Nanobody mutations at an acidic site on AGAP007650-PA

This site on AGAP007650-PA, a mosquito protein, posed a problem of mixed chemistry. Aspartates and glutamates, which are costly to take out of water without a polar partner, lay beside leucine, methionine and aromatic side chains, and a nanobody had to accommodate both kinds of surface. All structures and binding outcomes here were predicted from modelled complexes, not measured.

Target sequence: MVLKASDEGKMMESNGFHTVGIGSSARKALLSALEDKRLVVGLASAVRSLAANPELYNFCFLAPFDDHGESGSHMQEVLLEAFCLEHDIYIIRVDSADKLSRLVQSPVVASCALVRKLPPKMLRRMSSAFRRSESILIEHCELYWDEPHKPVIKLPEK

Starting nanobody: QVQLQESGGGLEQPGGSLRLSCATSGVTVPILFMGWYRQAPGKQRELVATFFSSGTTYYADFVEGRFTISRDNAKNTVYLQMNGLRPEDTAVYYCHARTSAPRRSDRESYWGQGTQVTVSS

Predicted complex (target, then binder):
Amino acid sequence: MVLKASDEGKMMESNGFHTVGIGSSARKALLSALEDKRLVVGLASAVRSLAANPELYNFCFLAPFDDHGESGSHMQEVLLEAFCLEHDIYIIRVDSADKLSRLVQSPVVASCALVRKLPPKMLRRMSSAFRRSESILIEHCELYWDEPHKPVIKLPEK
Amino acid sequence: QVQLQESGGGLEQPGGSLRLSCATSGVTVPILFMGWYRQAPGKQRELVATFFSSGTTYYADFVEGRFTISRDNAKNTVYLQMNGLRPEDTAVYYCHARTSAPRRSDRESYWGQGTQVTVSS
């Protein structure tokens, strides 16, 4: 069954199909940010960037850790989430650090990618399709704001 | 104070139709979206349909094209037209709204008291 977006008379269907459509929007946001050099990749780097200039960022993509041992990375994840909540940065949970790493072209497995906002005049130059894809990400986060169990977005393989 | 009032629930036969309404009052800021959730006994609340101020609509997969969400141009009322009702649609349906604000942390969510929908032979 084909999902439909209901922007300007379009319709969106089901959470399962919405999640697939959200994965495409997440990919577009990550690839655009990579092209524009607006990504901070890696948990430690993201925590440092948020501690310094949290107002610059709008999305934090967070994948599950594939670390079987205790490490400082758990504490950094707690700090990251606290900074994002404090500063109105949308946390977008994704299903795989390997997929995230491939999309952002990271040479090591990264569980976090922090996205810097586009300046207003640069945003005006982006396509309407791009602006719609970012709006869908924001609407997704707001739609599930009250849900105790936040959705995990299934990223495309590439 | 923002209040949401649902109406239009009731008892129907399988294949029947109902139209739910949700009216708002006490709204002093714009609404980001309004929509419907449902909760059957012993189950968790689940999203049914949402209408965003942008015009985007959202439907859960189980709706399968049977329900249509719409908004009155007055912007204070949303409707859920429910066609092709099935016994598994039996639940309390809750209206839900989220307000708009420049900062995300200032946005608030509101819930109605619910309206019962029962579909039985």

Numbering ran sequentially along each chain rather than by an antibody scheme. At the start, binder F33, L47, T50, F52 and Y58 surrounded L143 on a target helix, while binder R98 and R107 formed salt bridges with the neighbouring target E142. Each trial mutated the working design, the best nanobody up to that point.

In trial 1, the variant with F52->Y, T57->S and R104->F was modelled as binding less favorably than the starting design. In CDR2, Y52 hydrogen-bonded to the backbone of target E139 but left target L143, while S57 kept the backbone bond to target M12. In CDR3, F104 added packing on target I89 and W145. The pose shifted, however, and binder T56 and S105 lost their bonds to target E139 and D88, which may have outweighed the gains.

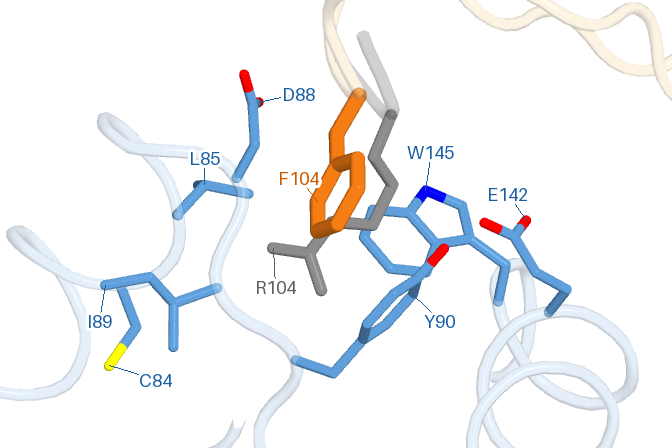
R104->F near target D88, I89, Y90 and W145, with the old side chain gray, the new one orange and target residues blue. The close-ups each come from a single predicted structure, whose polar contacts are dashed; the text follows the consensus of the predictions, so the two can differ.

Trial 2 compared T56->L with the working design, and its predicted binding was worse. This CDR2 threonine had hydrogen-bonded to target E139, whereas leucine rested against target E13. Removing a hydroxyl partner from a carboxylate probably cost more than a new salt bridge between binder R103 and target D88 returned.

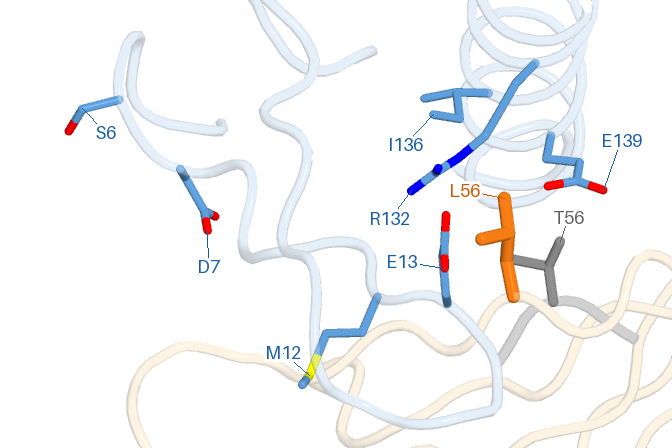
T56->L beside target E13 and E139.

Trial 3 put S54->H, T56->H and S105->H on the binder, and predicted binding went down. Both CDR2 histidines still hydrogen-bonded to target E139, but H105 in CDR3 held target D88 through its backbone alone. The small hydroxyl side chains may have fitted these acids better than the bulkier rings.

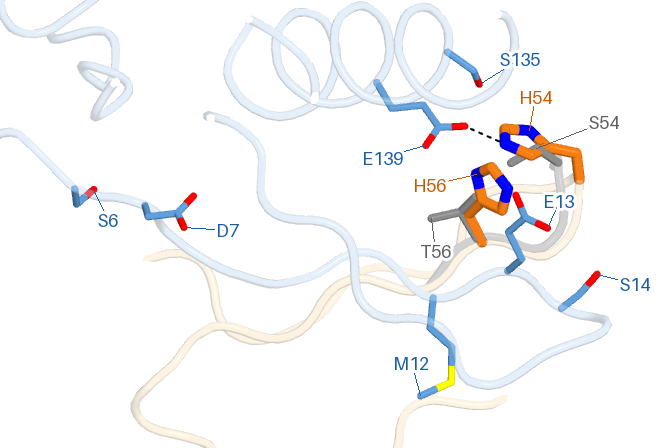
T56->H and S54->H around target E13 and E139.

Trial 4 looked at G55->R, T56->L and S105->T, and the prediction was reduced binding. R55 gave CDR2 a new backbone bond to target S14, but L56 traded the bond to target E139 for packing on target M12 and I136. T105 lost both bonds to target D88 and only grazed target W145. Two acids thus lost partners, a plausible cause of the decline.

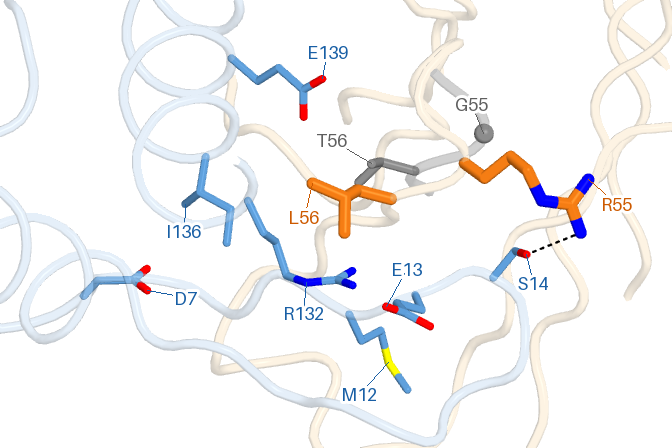
T56->L and G55->R near target M12, S14, I136 and E139.

Trial 5, R104->P, read as a probable gain in predicted affinity. Proline kept the arginine's packing on target D88 and Y90 and also reached target W145, while framework Y37 gained packing on target E147. The arginine had made no salt bridge, so its charge was perhaps dispensable, and proline may have steadied CDR3 against the aromatic rings. This variant became the working design.

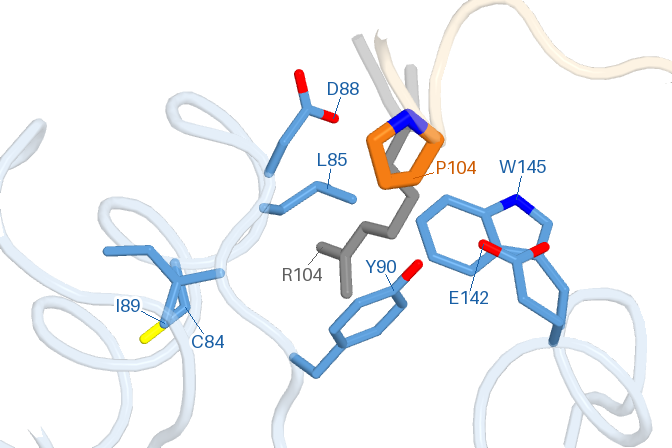
R104->P against target D88, Y90 and W145.

In trial 6, the variant with T56->Y, R98->Q and P104->L was modelled as binding far less favorably than the working design. No reliable pose emerged, so there were no new contacts to interpret. Threonine 56 had bonded to target R132 and E139, and neutral glutamine could not have reproduced the salt bridge from CDR3 to target E142.

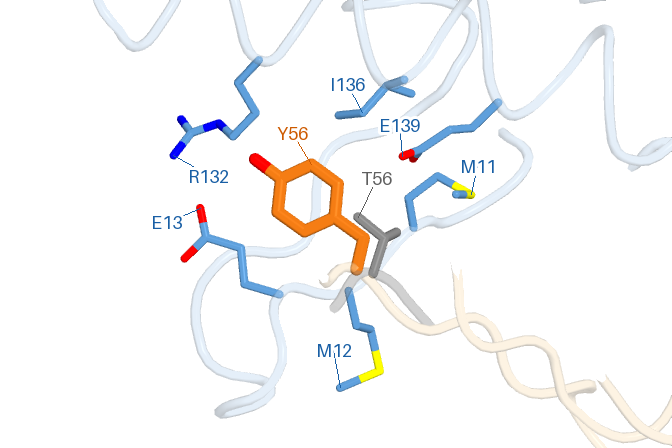
T56->Y near target M11, R132 and E139.

Trial 7 tested T50->L, and its computed binding was judged worse. Both side chains touched target L143 from CDR2, but with leucine the pose shifted. Binder F33, Y37 and L47 lost their packing on target L143, E147 and Y144, respectively. The larger residue probably crowded an already filled pocket.

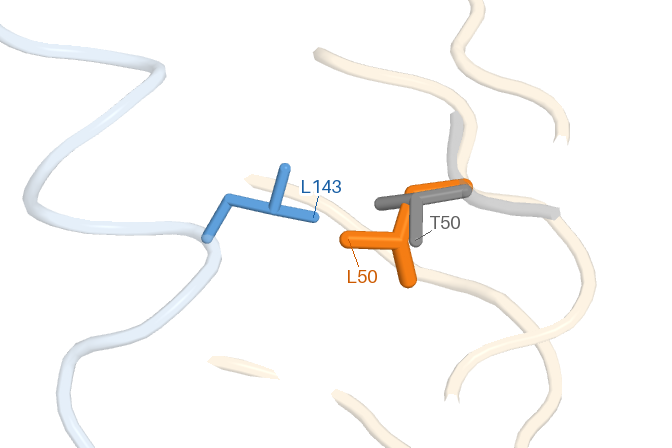
T50->L beside target L143.

With F52->Y, R98->V and P104->Y in trial 8, predicted binding fell steeply. The mutations altered the ring lying on target E139 and L143, removed a charge paired with target E142, and replaced the proline against target Y90 and W145. The variant could not be placed with confidence, leaving the cause unresolved.

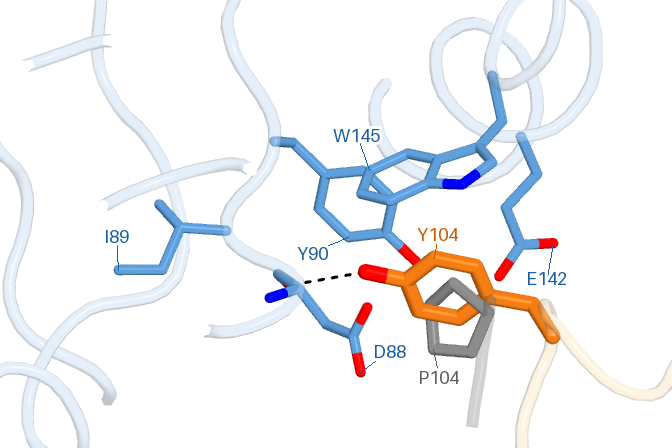
P104->Y near target D88, Y90 and W145.

Trial 9 examined F33->I, T57->Y and R98->V, which were predicted to reduce binding. I33 in CDR1 still lay against target E142 and L143, but Y57 lost the backbone bond to target M12, and V98 reached neither E142 nor W145 on the target. The nanobody shifted and its Y37 left target E147, suggesting that several anchors had loosened together.

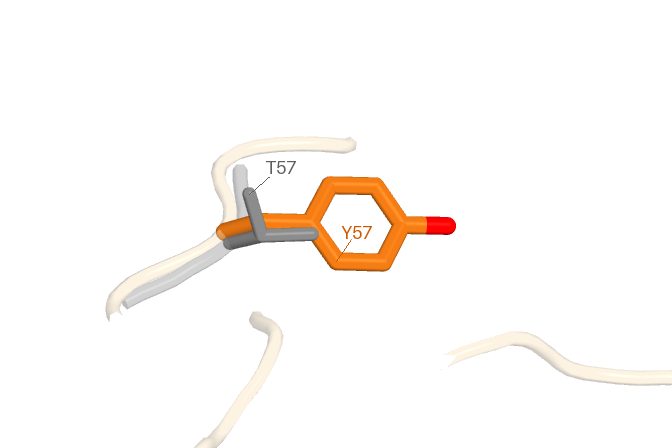
T57->Y, with the old binder laid onto the new pose and no target residue close enough to draw.

Trial 10, combining T57->I, R98->K and R107->Y, read as a large loss in expected affinity. I57 kept its backbone bond, and K98 still formed a salt bridge with target E142. Y107 touched that glutamate but lacked the arginine's salt bridge and its hydrogen bond to target Y90. Framework contacts with target Y144 and E147 also disappeared. The lost charge was a plausible contributor, though this trial did not isolate it.

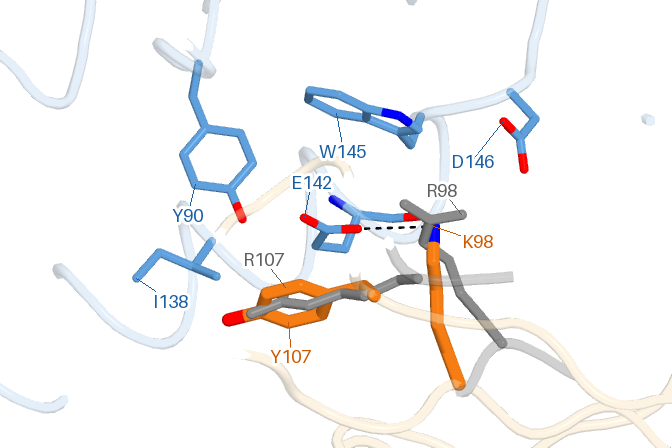
R98->K and R107->Y around target Y90, E142 and W145.

In trial 11, the modelled complex with Y58->R, Y59->H and R98->P was far less favorable. The two CDR2 tyrosines had covered target M11, M12 and L143. Their replacements met target M1, V2 and L3 in a different pose, and P98 made no lasting contact. R58 did bond to the backbone of target E142, apparently a poor exchange for the lost packing and salt bridge.

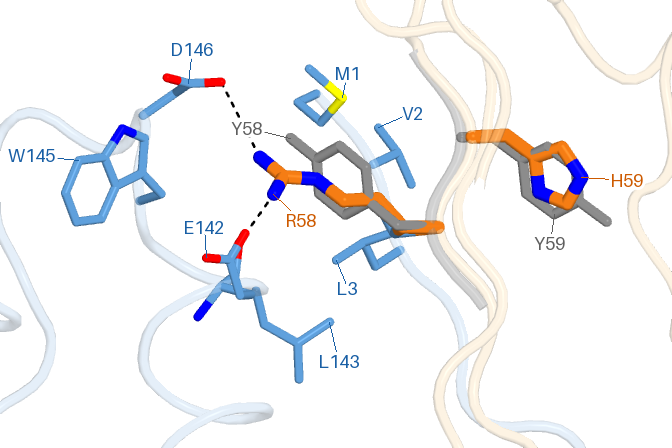
Y58->R and Y59->H near target M1, V2, L3 and E142, with the old binder laid onto the new pose.

Trial 12 set T56->Y, T57->F and R107->K against the working design, and predicted binding was far worse. Y56 leaned on target M11 and R132 without threonine's hydrogen bonds, and F57 lost the backbone pairing with target M12. K107 preserved the salt bridge to target E142 but not the bond to target Y90. Keeping the charge seemingly could not offset the missing hydrogen bonds.

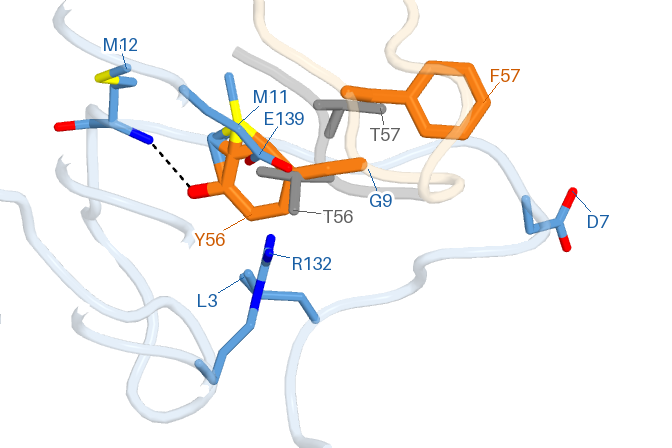
T56->Y and T57->F near target M11, M12, R132 and E139.

Trial 13 put Y59->D on the binder, and predicted binding stayed about flat. Aspartate gave up the packing on target M12 and only brushed target K4. As the pose shifted, binder Y58 moved from target M11 and Y144 to target E139, which may have compensated. The mutation was not kept.

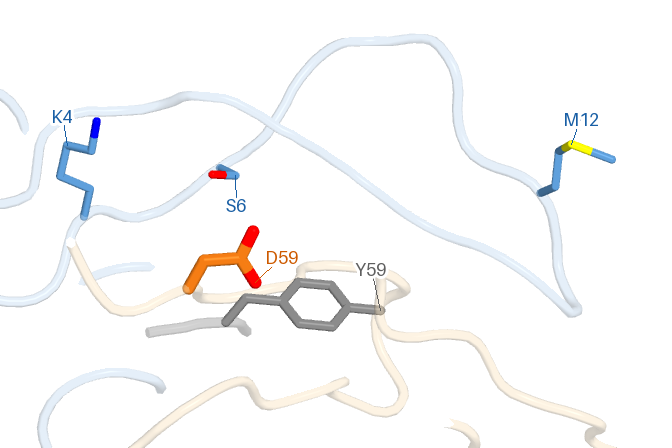
Y59->D near target K4, S6 and M12.

Trial 14 looked at T56->I, Y58->D and P104->K, and the prediction was greatly reduced binding. I56 merely touched target R132, losing threonine's hydrogen bonds, and D58 lost all of tyrosine's contacts with target E8, M11, L143 and Y144. K104 retained proline's packing and added bonds to target D88, but the pose shifted and binder Y37 left target E147. The CDR2 losses probably outweighed the new bonds.

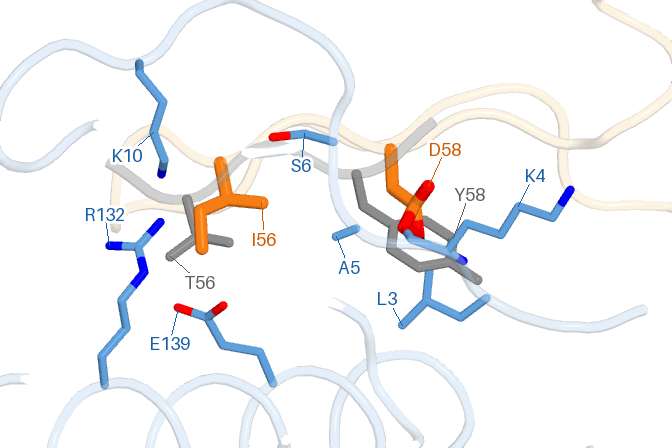
Y58->D and T56->I near target K4, K10, R132 and E139.

Trial 15, with L32->P, F33->T and R107->G, read as a large loss in predicted affinity. All three original residues had touched target E142, from CDR1 and CDR3. Stripping away that cover may have undermined the interface, but the pose was too uncertain to show how.

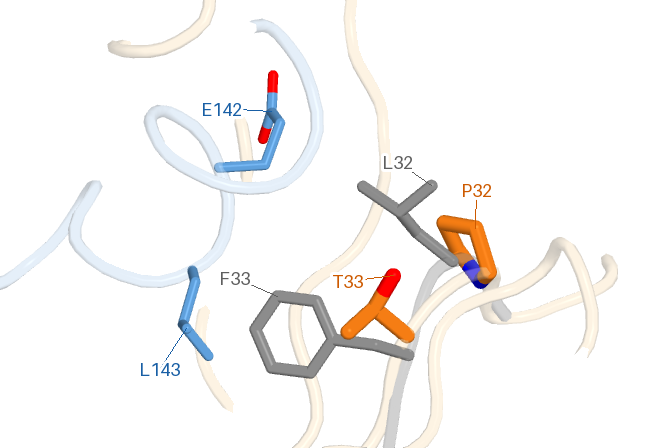
F33->T and L32->P beside target E142 and L143, with the variant laid onto the earlier design's pose.

In trial 16, the R107->D variant was modelled as binding far less favorably. Arginine had bridged to target E142 and hydrogen-bonded to target Y90, whereas aspartate held no steady contact, probably repelled by the acidic surface. Binder S105 also lost a bond to target D88, and a new salt bridge from binder R98 to target D146 did not make up the difference.

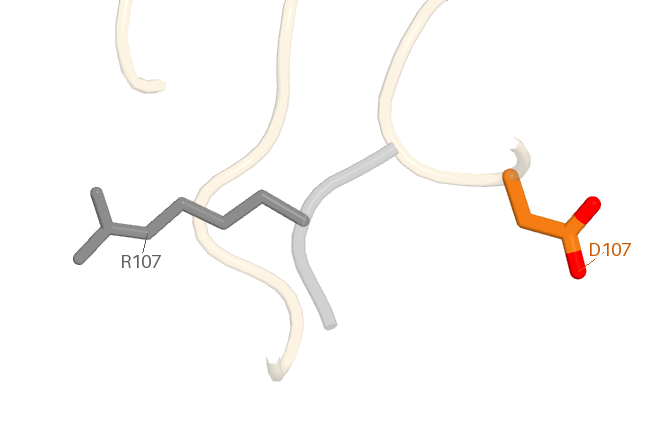
R107->D, with the old binder laid onto the new pose and no target residue near enough to show.

Trial 17 tested Y58->N, and its computed binding was judged roughly equivalent. Asparagine left tyrosine's partners and, in a shifted pose, met target F17 together with binder L47 and A60. That packing and a backbone bond from binder D61 to target G16 may have balanced the lost contacts, including those with target Y144 and E147. The working design kept its tyrosine.

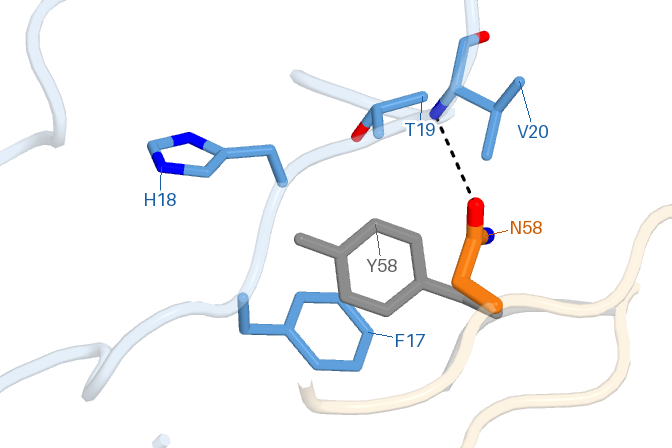
Y58->N near target F17 and H18, with the old binder laid onto the new pose.

Trial 18 put F33->K, Y58->W and S109->T on the binder, and predicted binding went up. K33 exchanged packing on target L143 for hydrogen bonds to the backbone of target E142 and L143, plausibly suiting exposed carbonyls near the helix end. W58 gave up tyrosine's hydrogen bonds but spread across target G9, K10, M11 and L143. T109 in CDR3 kept the bond to target D146 and added packing there, and framework D61 gained a backbone bond to target E8. No mutation could be credited alone, and all three were carried forward.

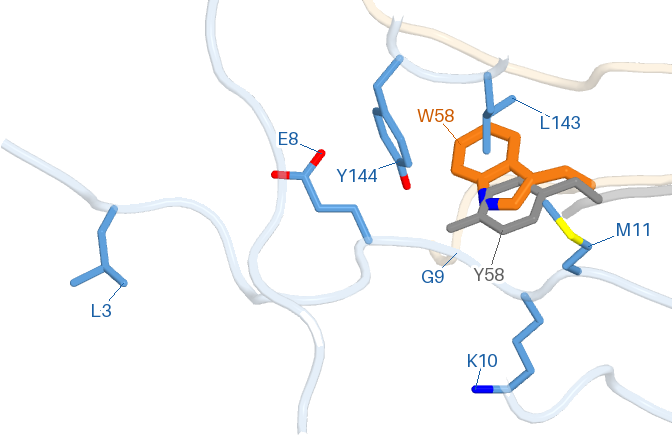
Y58->W against target G9, K10, M11 and L143.

The best design overall carried F33->K, Y58->W, R104->P and S109->T. It was predicted to bind far better than the starting nanobody, with a confidently modelled interface.

Final nanobody: QVQLQESGGGLEQPGGSLRLSCATSGVTVPILKMGWYRQAPGKQRELVATFFSSGTTWYADFVEGRFTISRDNAKNTVYLQMNGLRPEDTAVYYCHARTSAPRPSDRETYWGQGTQVTVSS

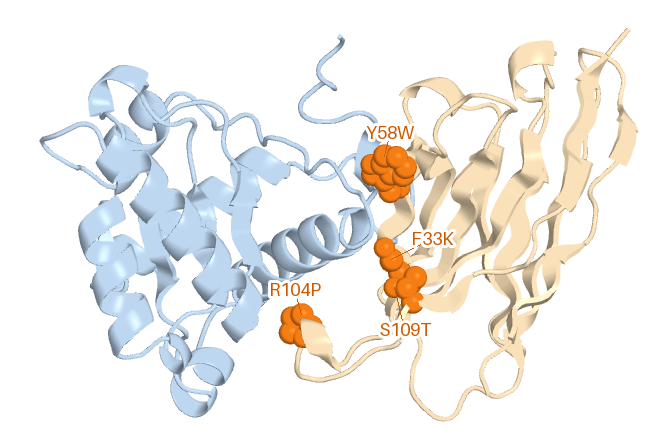
The whole final complex, with the target pale blue, the binder pale orange and side chains that differ from the start as orange spheres.

Taken together, the predictions favored arginines at binder positions 98 and 107, paired with target E142. The evidence was firmer for R107, since R98 was only replaced alongside other residues. They also favored small hydroxyl side chains facing the other acids: binder S54 and T56 at target E139, binder S105 at target D88, and binder T109 at target D146. Binder L47, T50 and F52 enclosed target L143, the backbone of binder T57 paired with target M12, and proline at binder 104 suited target Y90 and W145. Lysine at binder 33 and tryptophan at 58 were favored in combination with T109, although positions 58 and 59 each tolerated a smaller polar residue through a shift in pose. The predictions weighed against an acid at binder 107, added bulk at 50, and trading the hydrogen bonds of T56 for hydrophobic contact.